The target was a cupin type-2 domain-containing protein from Chloroflexota: MTTLTQLEWRTMADDHRYLIRDMALGDTTISETVLHPDQSTKGHAHPWPEVYLCNAGEGTLYLDHDGGHPLVAGARYVIPGGVHHRVSTVKGVTFTCVFEGPRR

The starting binder was an antibody Fv: VH: EVKLDETGGGLVQPGRPMKLSCVASGFTFSDYYMNWVRQSPEKGLEWVAQILPKEFDSETYYSDSVKGRFTISRDDSKSSVYLQMNNLRVEDMGIYYCTGEEGWTSYWGQGTSVTVSS VL: DVVMTQTPLSLPVSLGDQASISCRSSQSLDNFGRPNLLRWYLQKPGQSPKVLIYKASERESGVPDRFSGSGSGTDFTLKISRVEAEDLGVYFCSQDFRRPYTFGGGTKLEIK

Residues are numbered sequentially along each chain, not by an antibody numbering scheme. Binder residues carry the prefix H: for the heavy chain or L: for the light chain. Residues without a prefix belong to the target, so H36 is a target histidine.

The site combined strands and loops. The strands supplied the charged D14, D15, R21 and E32, together with Y18, L19, V34, L35, A56, V93 and T94. The loops supplied H16 and R17, the stretch from H36 to K42, G57, and V90 to G92.

All structures here were modeled, and every effect on binding is a prediction drawn from them, not a measurement. Each step made a substitution in the baseline, meaning the best design up to that point. The first baseline was the starting Fv, which could not be placed on the target with confidence.

Step 1 was L:F97->V, in CDR-L3, and the predicted interaction with the target suffered. A large aromatic side chain gave way to a small branched one. Neither version had a reliable pose, so there were no contacts to explain the difference. The phenylalanine stayed.

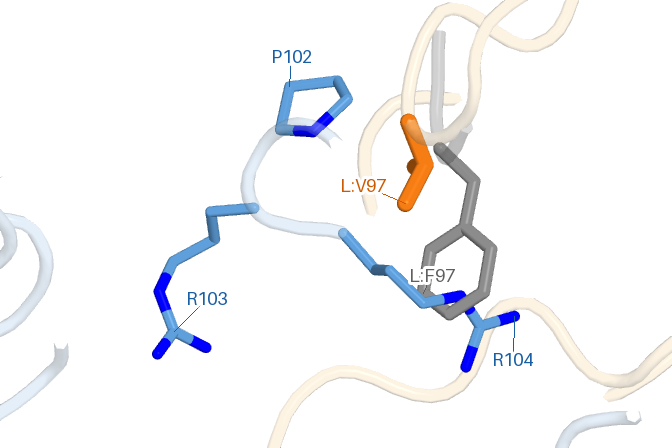
L:F97->V near target P102, R103 and R104, with the old binder laid onto the new pose and, as in all close-ups, the old side chain gray, the new one orange and target residues blue. Each close-up shows one of several predicted models, with close polar atoms joined by dashes; the text counts only contacts that most of the models share.

Step 2 was H:F56->Y, in CDR-H2, and with it the binder was predicted to hold the target more firmly. Where the model had been uncertain, there was now a defined pose. The tyrosine hydrogen-bonded to R17 and to the backbone of S40, and it packed against S40. Tyrosine differs from phenylalanine only by a hydroxyl, which can both donate and accept hydrogen bonds, so that group probably helped anchor the ring between these polar loops. This variant became the baseline.

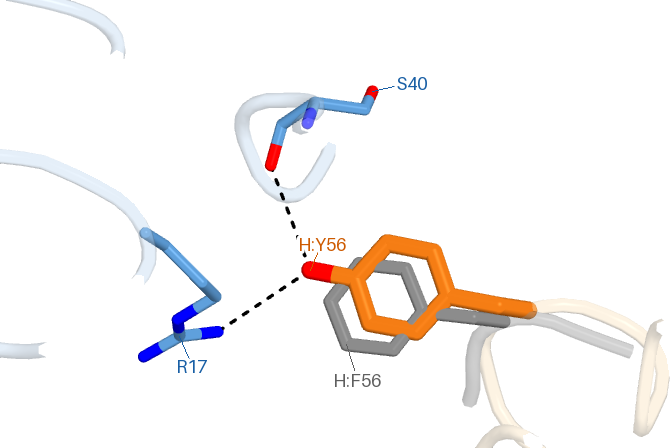
H:F56->Y with target R17 and S40, the old binder laid onto the new pose.

Step 3 brought L:N31->L, in CDR-L1, and predicted binding improved relative to the baseline. The asparagine had made a hydrogen bond to H36. Leucine, similar in size but nonpolar, rested against both H36 and P37, while L:R34 picked up a hydrogen bond to H36. Histidine and proline rings offer good packing surfaces, and the likely gain came from covering them while a neighbor supplied the polar partner. The leucine was carried forward.

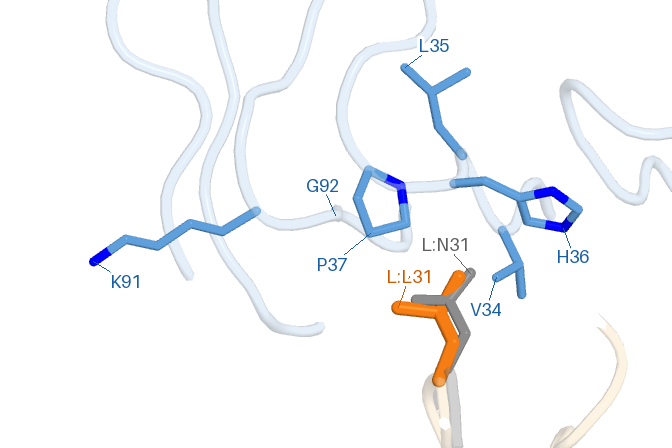
L:N31->L beside target V34 to P37, K91 and G92.

Step 4 compared L:L31->M with the baseline, and the prediction came out worse. Methionine kept the contact with P37 and reached G92, but it gave up H36. Both side chains are hydrophobic, so shape was the more plausible cause: the compact, branched leucine covered both rings, whereas the longer, more flexible methionine did not. Leucine remained.

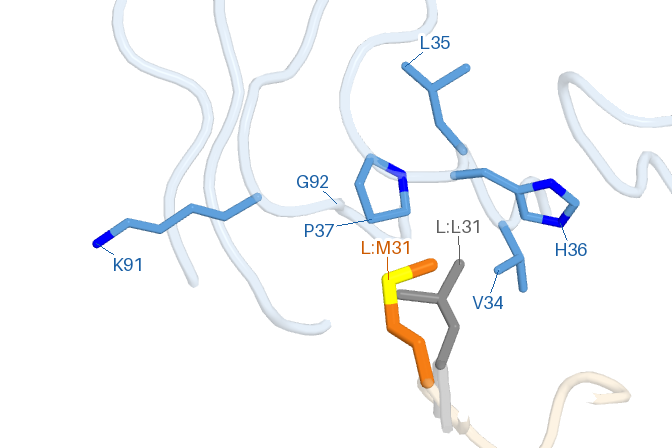
L:L31->M among target V34 to P37, K91 and G92.

In step 5, the effect of L:F97->A on predicted binding was strongly negative. The phenylalanine had lain against P37, but alanine only grazed D38, and the whole pose shifted. H:Y33 lost its packing on H16, H:Y56 lost its hydrogen bond to the S40 backbone, and the main-chain bond between H:G103 and H16 disappeared. In exchange, H:E55 formed a main-chain bond with G43, and H:Y56 packed on T41 and K42. Aromatic rings pair well with proline, and this pairing apparently helped position the entire Fv. The substitution was discarded.

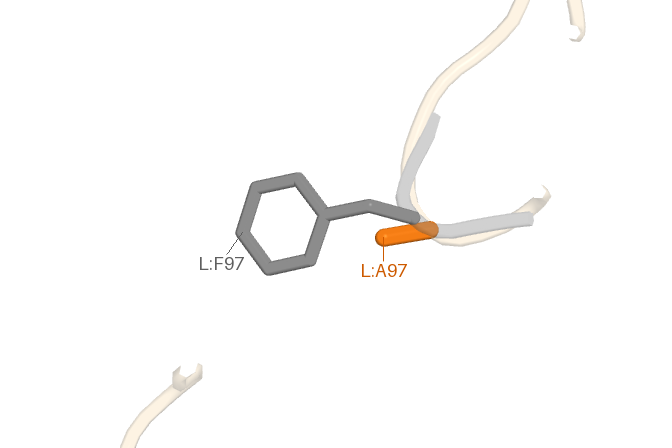
L:F97->A, with the old binder laid onto the new pose and no target residue close enough to be drawn.

Step 6 was H:Y56->K, and the modeled interaction suffered badly. Lysine preserved the hydrogen bond to the S40 backbone and packed on K42. However, it lost the tyrosine's hydrogen bond to R17 and its packing on R17 and S40, and it brought a positive charge close to that arginine. The main-chain bond from H:G103 to H16 was also lost. Charge repulsion probably compounded the removal of the ring. Tyrosine was retained.

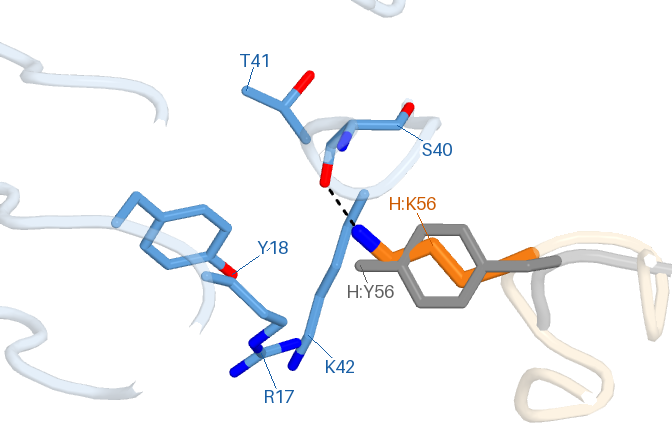
H:Y56->K with target R17, Y18, S40, T41 and K42.

With L:L31->E, in step 7, the binder was expected to hold the target far less firmly. The leucine had packed on H36 and P37, whereas the glutamate variant could no longer be placed reliably. Its contacts were therefore unknown, but a reasonable inference is that a carboxylate, which is costly to strip of water, was ill suited to a spot that favored nonpolar packing. The baseline did not change.

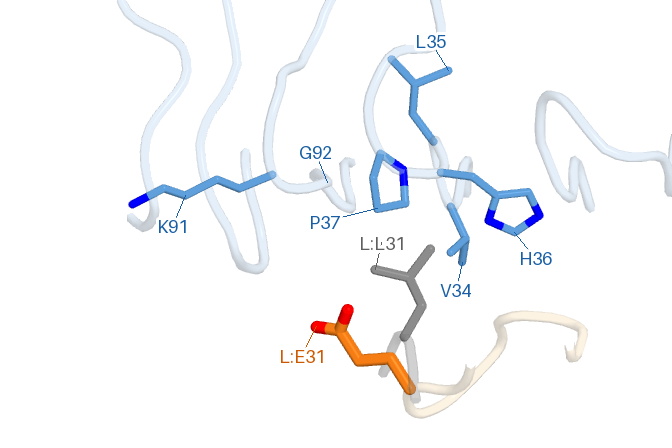
L:L31->E with target V34 to P37, K91 and G92.

Step 8 introduced L:F97->I, and predicted binding deteriorated sharply. Isoleucine still packed on P37, as phenylalanine had, and H:Y56 added a contact with K42, so the contacts did not account for the loss. Valine, alanine and isoleucine had now all fallen short here, which suggested that the size or flat face of the ring mattered beyond simple hydrophobicity. Phenylalanine was kept.

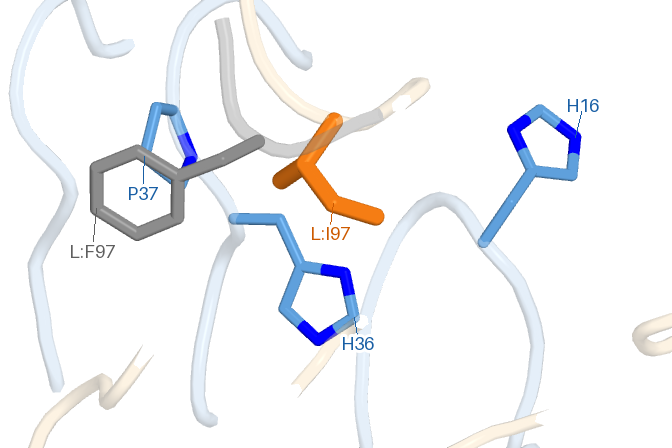
L:F97->I with target H16, H36 and P37.

Step 9 set H:E55->W, in CDR-H2, against the baseline, and the two were predicted to be about equivalent. Glutamate had formed a salt bridge with R17 and packed on K42. Tryptophan gave up the salt bridge, kept the packing and hydrogen-bonded to the K42 backbone, while H:Y56 gained contacts with T41 and K42. The new interactions seemed to offset the lost charge pair. With no clear gain, glutamate stayed.

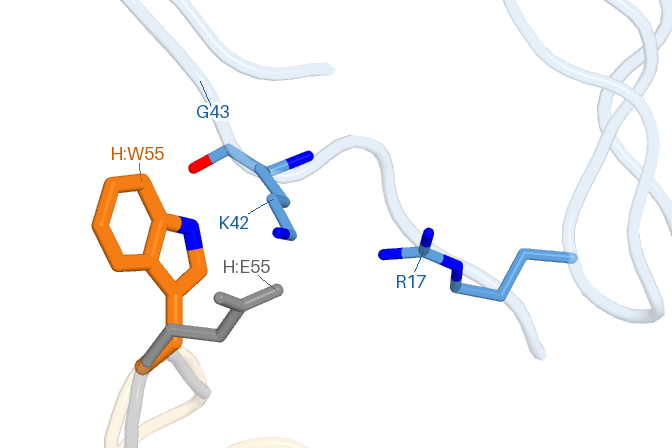
H:E55->W with target R17, K42 and G43.

In step 10, H:W104->Y, in CDR-H3, had a negative effect on computed binding. Tryptophan had hydrogen-bonded to both the side chain and the backbone of D14, and had packed across D14, D15, H16 and H36. Tyrosine kept the side-chain bond and the packing on both aspartates, and it bonded to the backbone of D15 instead of D14, but it no longer packed on either histidine. H:G103 exchanged its main-chain partner on H16 for the side chain, and L:R98 came to rest on P37. The single ring was probably too small to span what the indole had covered, and tryptophan remained.

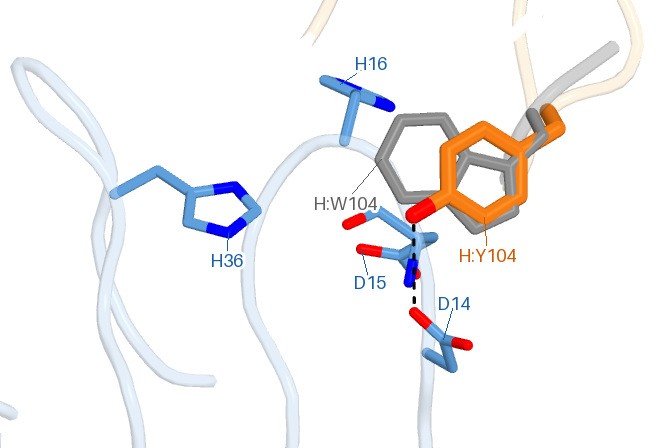
H:W104->Y with target D14, D15, H16 and H36.

Step 11 was L:F32->Y, in CDR-L1, and the predicted interaction suffered. Phenylalanine had sat on a largely nonpolar patch formed by V34, A56, G57, G92, V93 and T94. Tyrosine hydrogen-bonded to the G57 backbone but lost the packing on both glycines, and L:R34 gained a bond to the D15 backbone. The same added hydroxyl that had helped at H:56 seemed here to disturb a close fit, by more than the new hydrogen bonds repaid. The substitution was not kept.

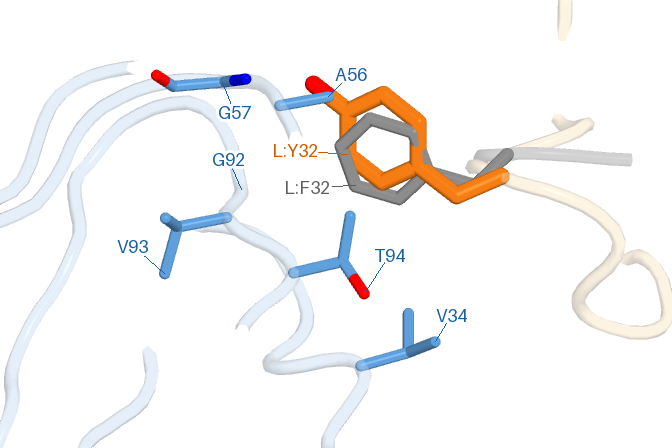
L:F32->Y with target V34, A56, G57, G92, V93 and T94.

With L:P35->I, in step 12, the binder was predicted to grip the target more firmly. This CDR-L1 proline had made no consistent contact, whereas isoleucine packed on H36. Next door, L:R34 left L19 and its hydrogen bond to H36 and formed a salt bridge with E32, although this brought it near the like charge of R21. The gain may have come from the new packing, the salt bridge, or freeing the backbone from proline's constraint, since all came with one substitution. This variant became the baseline.

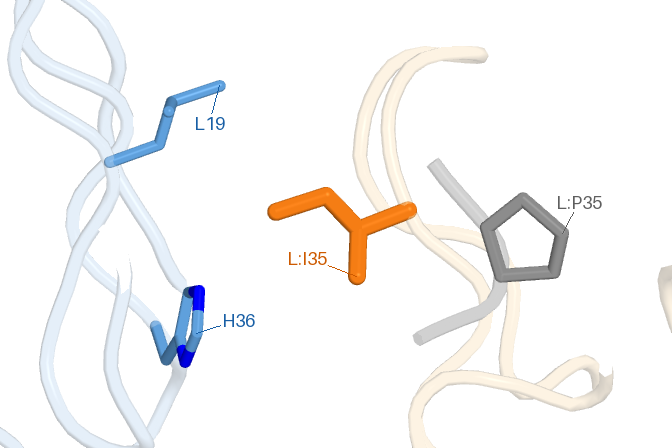
L:P35->I with target L19 and H36.

Step 13 was H:Y32->E, in CDR-H1, and predicted binding improved. Neither side chain made steady contact with the target, and the only change elsewhere was that L:R99 stopped packing on D38. The contacts did not explain this result, though an indirect effect on loop shape or overall charge was possible. The glutamate was carried forward.

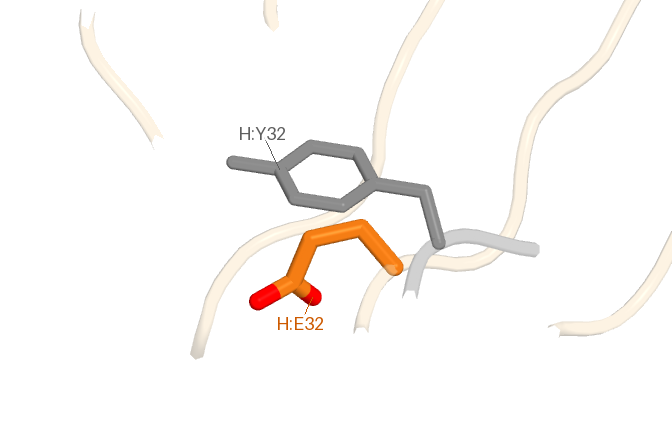
H:Y32->E, with no target residue close enough to be drawn.

Step 14 compared H:Y56->M with the baseline, and the computed outcome was worse. Methionine only brushed R17 and S40, making neither of the tyrosine's hydrogen bonds, and the neighboring H:E55 lost its salt bridge with R17. A flexible nonpolar chain apparently could not hold this polar cluster together. Tyrosine stayed.

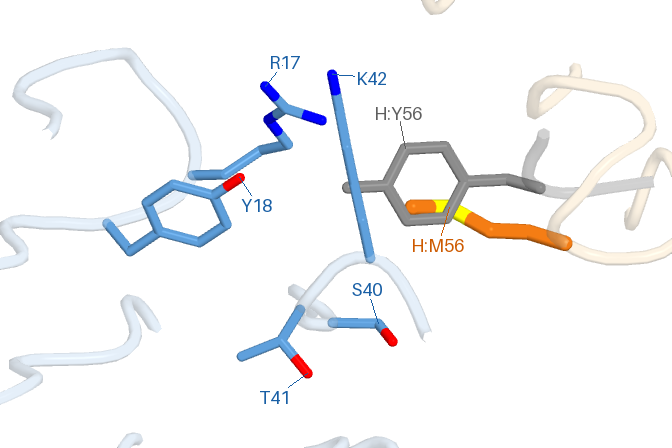
H:Y56->M with target R17, Y18, S40, T41 and K42.

In step 15, the expected effect of H:W104->G on binding was strongly negative. Without a side chain, the position lost its hydrogen bonds to D14 and its broad packing, leaving only faint contact with D15 and H16. The main-chain bond between H:G103 and H16 went too. Tryptophan, tyrosine and glycine thus ranked in order of size, consistent with a need to cover a wide surface. The baseline kept its tryptophan.

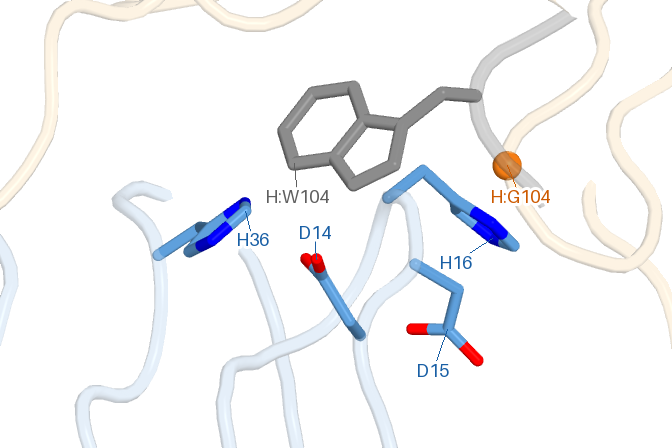
H:W104->G with target D14, D15, H16 and H36.

Step 16 was H:Y56->D, and the modeled interaction suffered. Aspartate hydrogen-bonded to the S40 side chain and formed a salt bridge with R86, in place of the tyrosine's bonds to R17 and the S40 backbone. H:E55 lost its salt bridge with R17. Meanwhile, H:D31 gained a backbone hydrogen bond to R17 and a salt bridge with K42, and H:E32 bonded to H16. These new polar contacts evidently did not make up for the arrangement around the tyrosine ring, and the substitution was dropped.

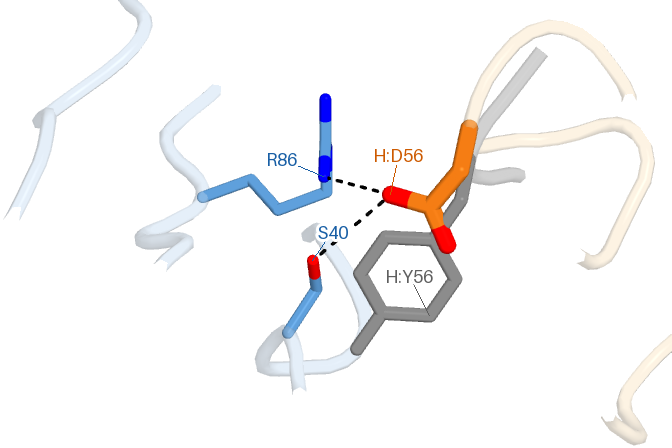
H:Y56->D with target S40 and R86, the old binder laid onto the new pose.

The best design overall was the baseline set in step 13, carrying H:Y32->E/H:F56->Y/L:N31->L/L:P35->I. It had a confidently modeled interface and was predicted to bind far better than the starting Fv.

Its sequence was: VH: EVKLDETGGGLVQPGRPMKLSCVASGFTFSDEYMNWVRQSPEKGLEWVAQILPKEYDSETYYSDSVKGRFTISRDDSKSSVYLQMNNLRVEDMGIYYCTGEEGWTSYWGQGTSVTVSS VL: DVVMTQTPLSLPVSLGDQASISCRSSQSLDLFGRINLLRWYLQKPGQSPKVLIYKASERESGVPDRFSGSGSGTDFTLKISRVEAEDLGVYFCSQDFRRPYTFGGGTKLEIK

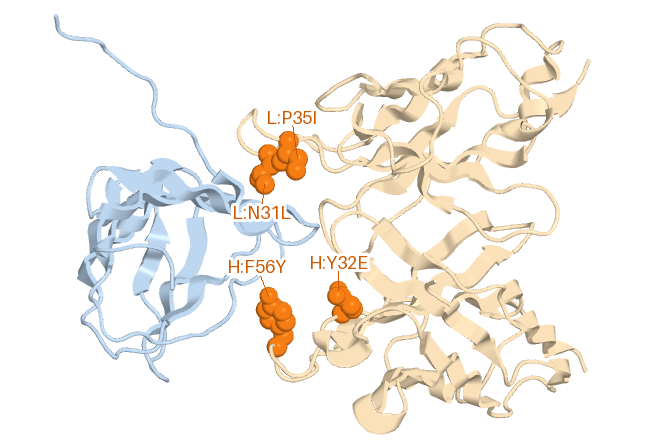
The final complex, with the target pale blue, the binder pale orange and the side chains that differ from the start shown as orange spheres.

Taken together, the predictions favored aromatic anchors, each matched to its surroundings. H:56 called for tyrosine, a ring with a hydroxyl to link R17 and S40. H:104 called for tryptophan, broad enough to reach from D14 and D15 to H16 and H36. Phenylalanine was preferred at L:97, against P37, and at L:32, on the patch around V34 and V93. Around H36 and P37, the models favored branched nonpolar side chains, leucine at L:31 and isoleucine at L:35, with L:L37 also packing on H36.

Other contacts supported these anchors in the final model, though most were not varied. H:Y33 packed on H16 and R17 and bonded to Q39, H:E101 and H:G103 engaged H16, and L:R99 bonded to D38. Salt bridges joined L:R34 to E32, L:K55 to D14, and H:E55 to R17, although tryptophan served about as well at H:55. Glutamate was favored over tyrosine at H:32 for no evident reason.

The predictions argued most strongly against a positive charge at H:56 beside R17, a negative charge at L:31, and removing the ring at L:97 or H:104. They also disfavored methionine at L:31 or H:56, aspartate at H:56, tyrosine at H:104, and a hydroxyl on L:F32, even where these brought new hydrogen bonds or salt bridges.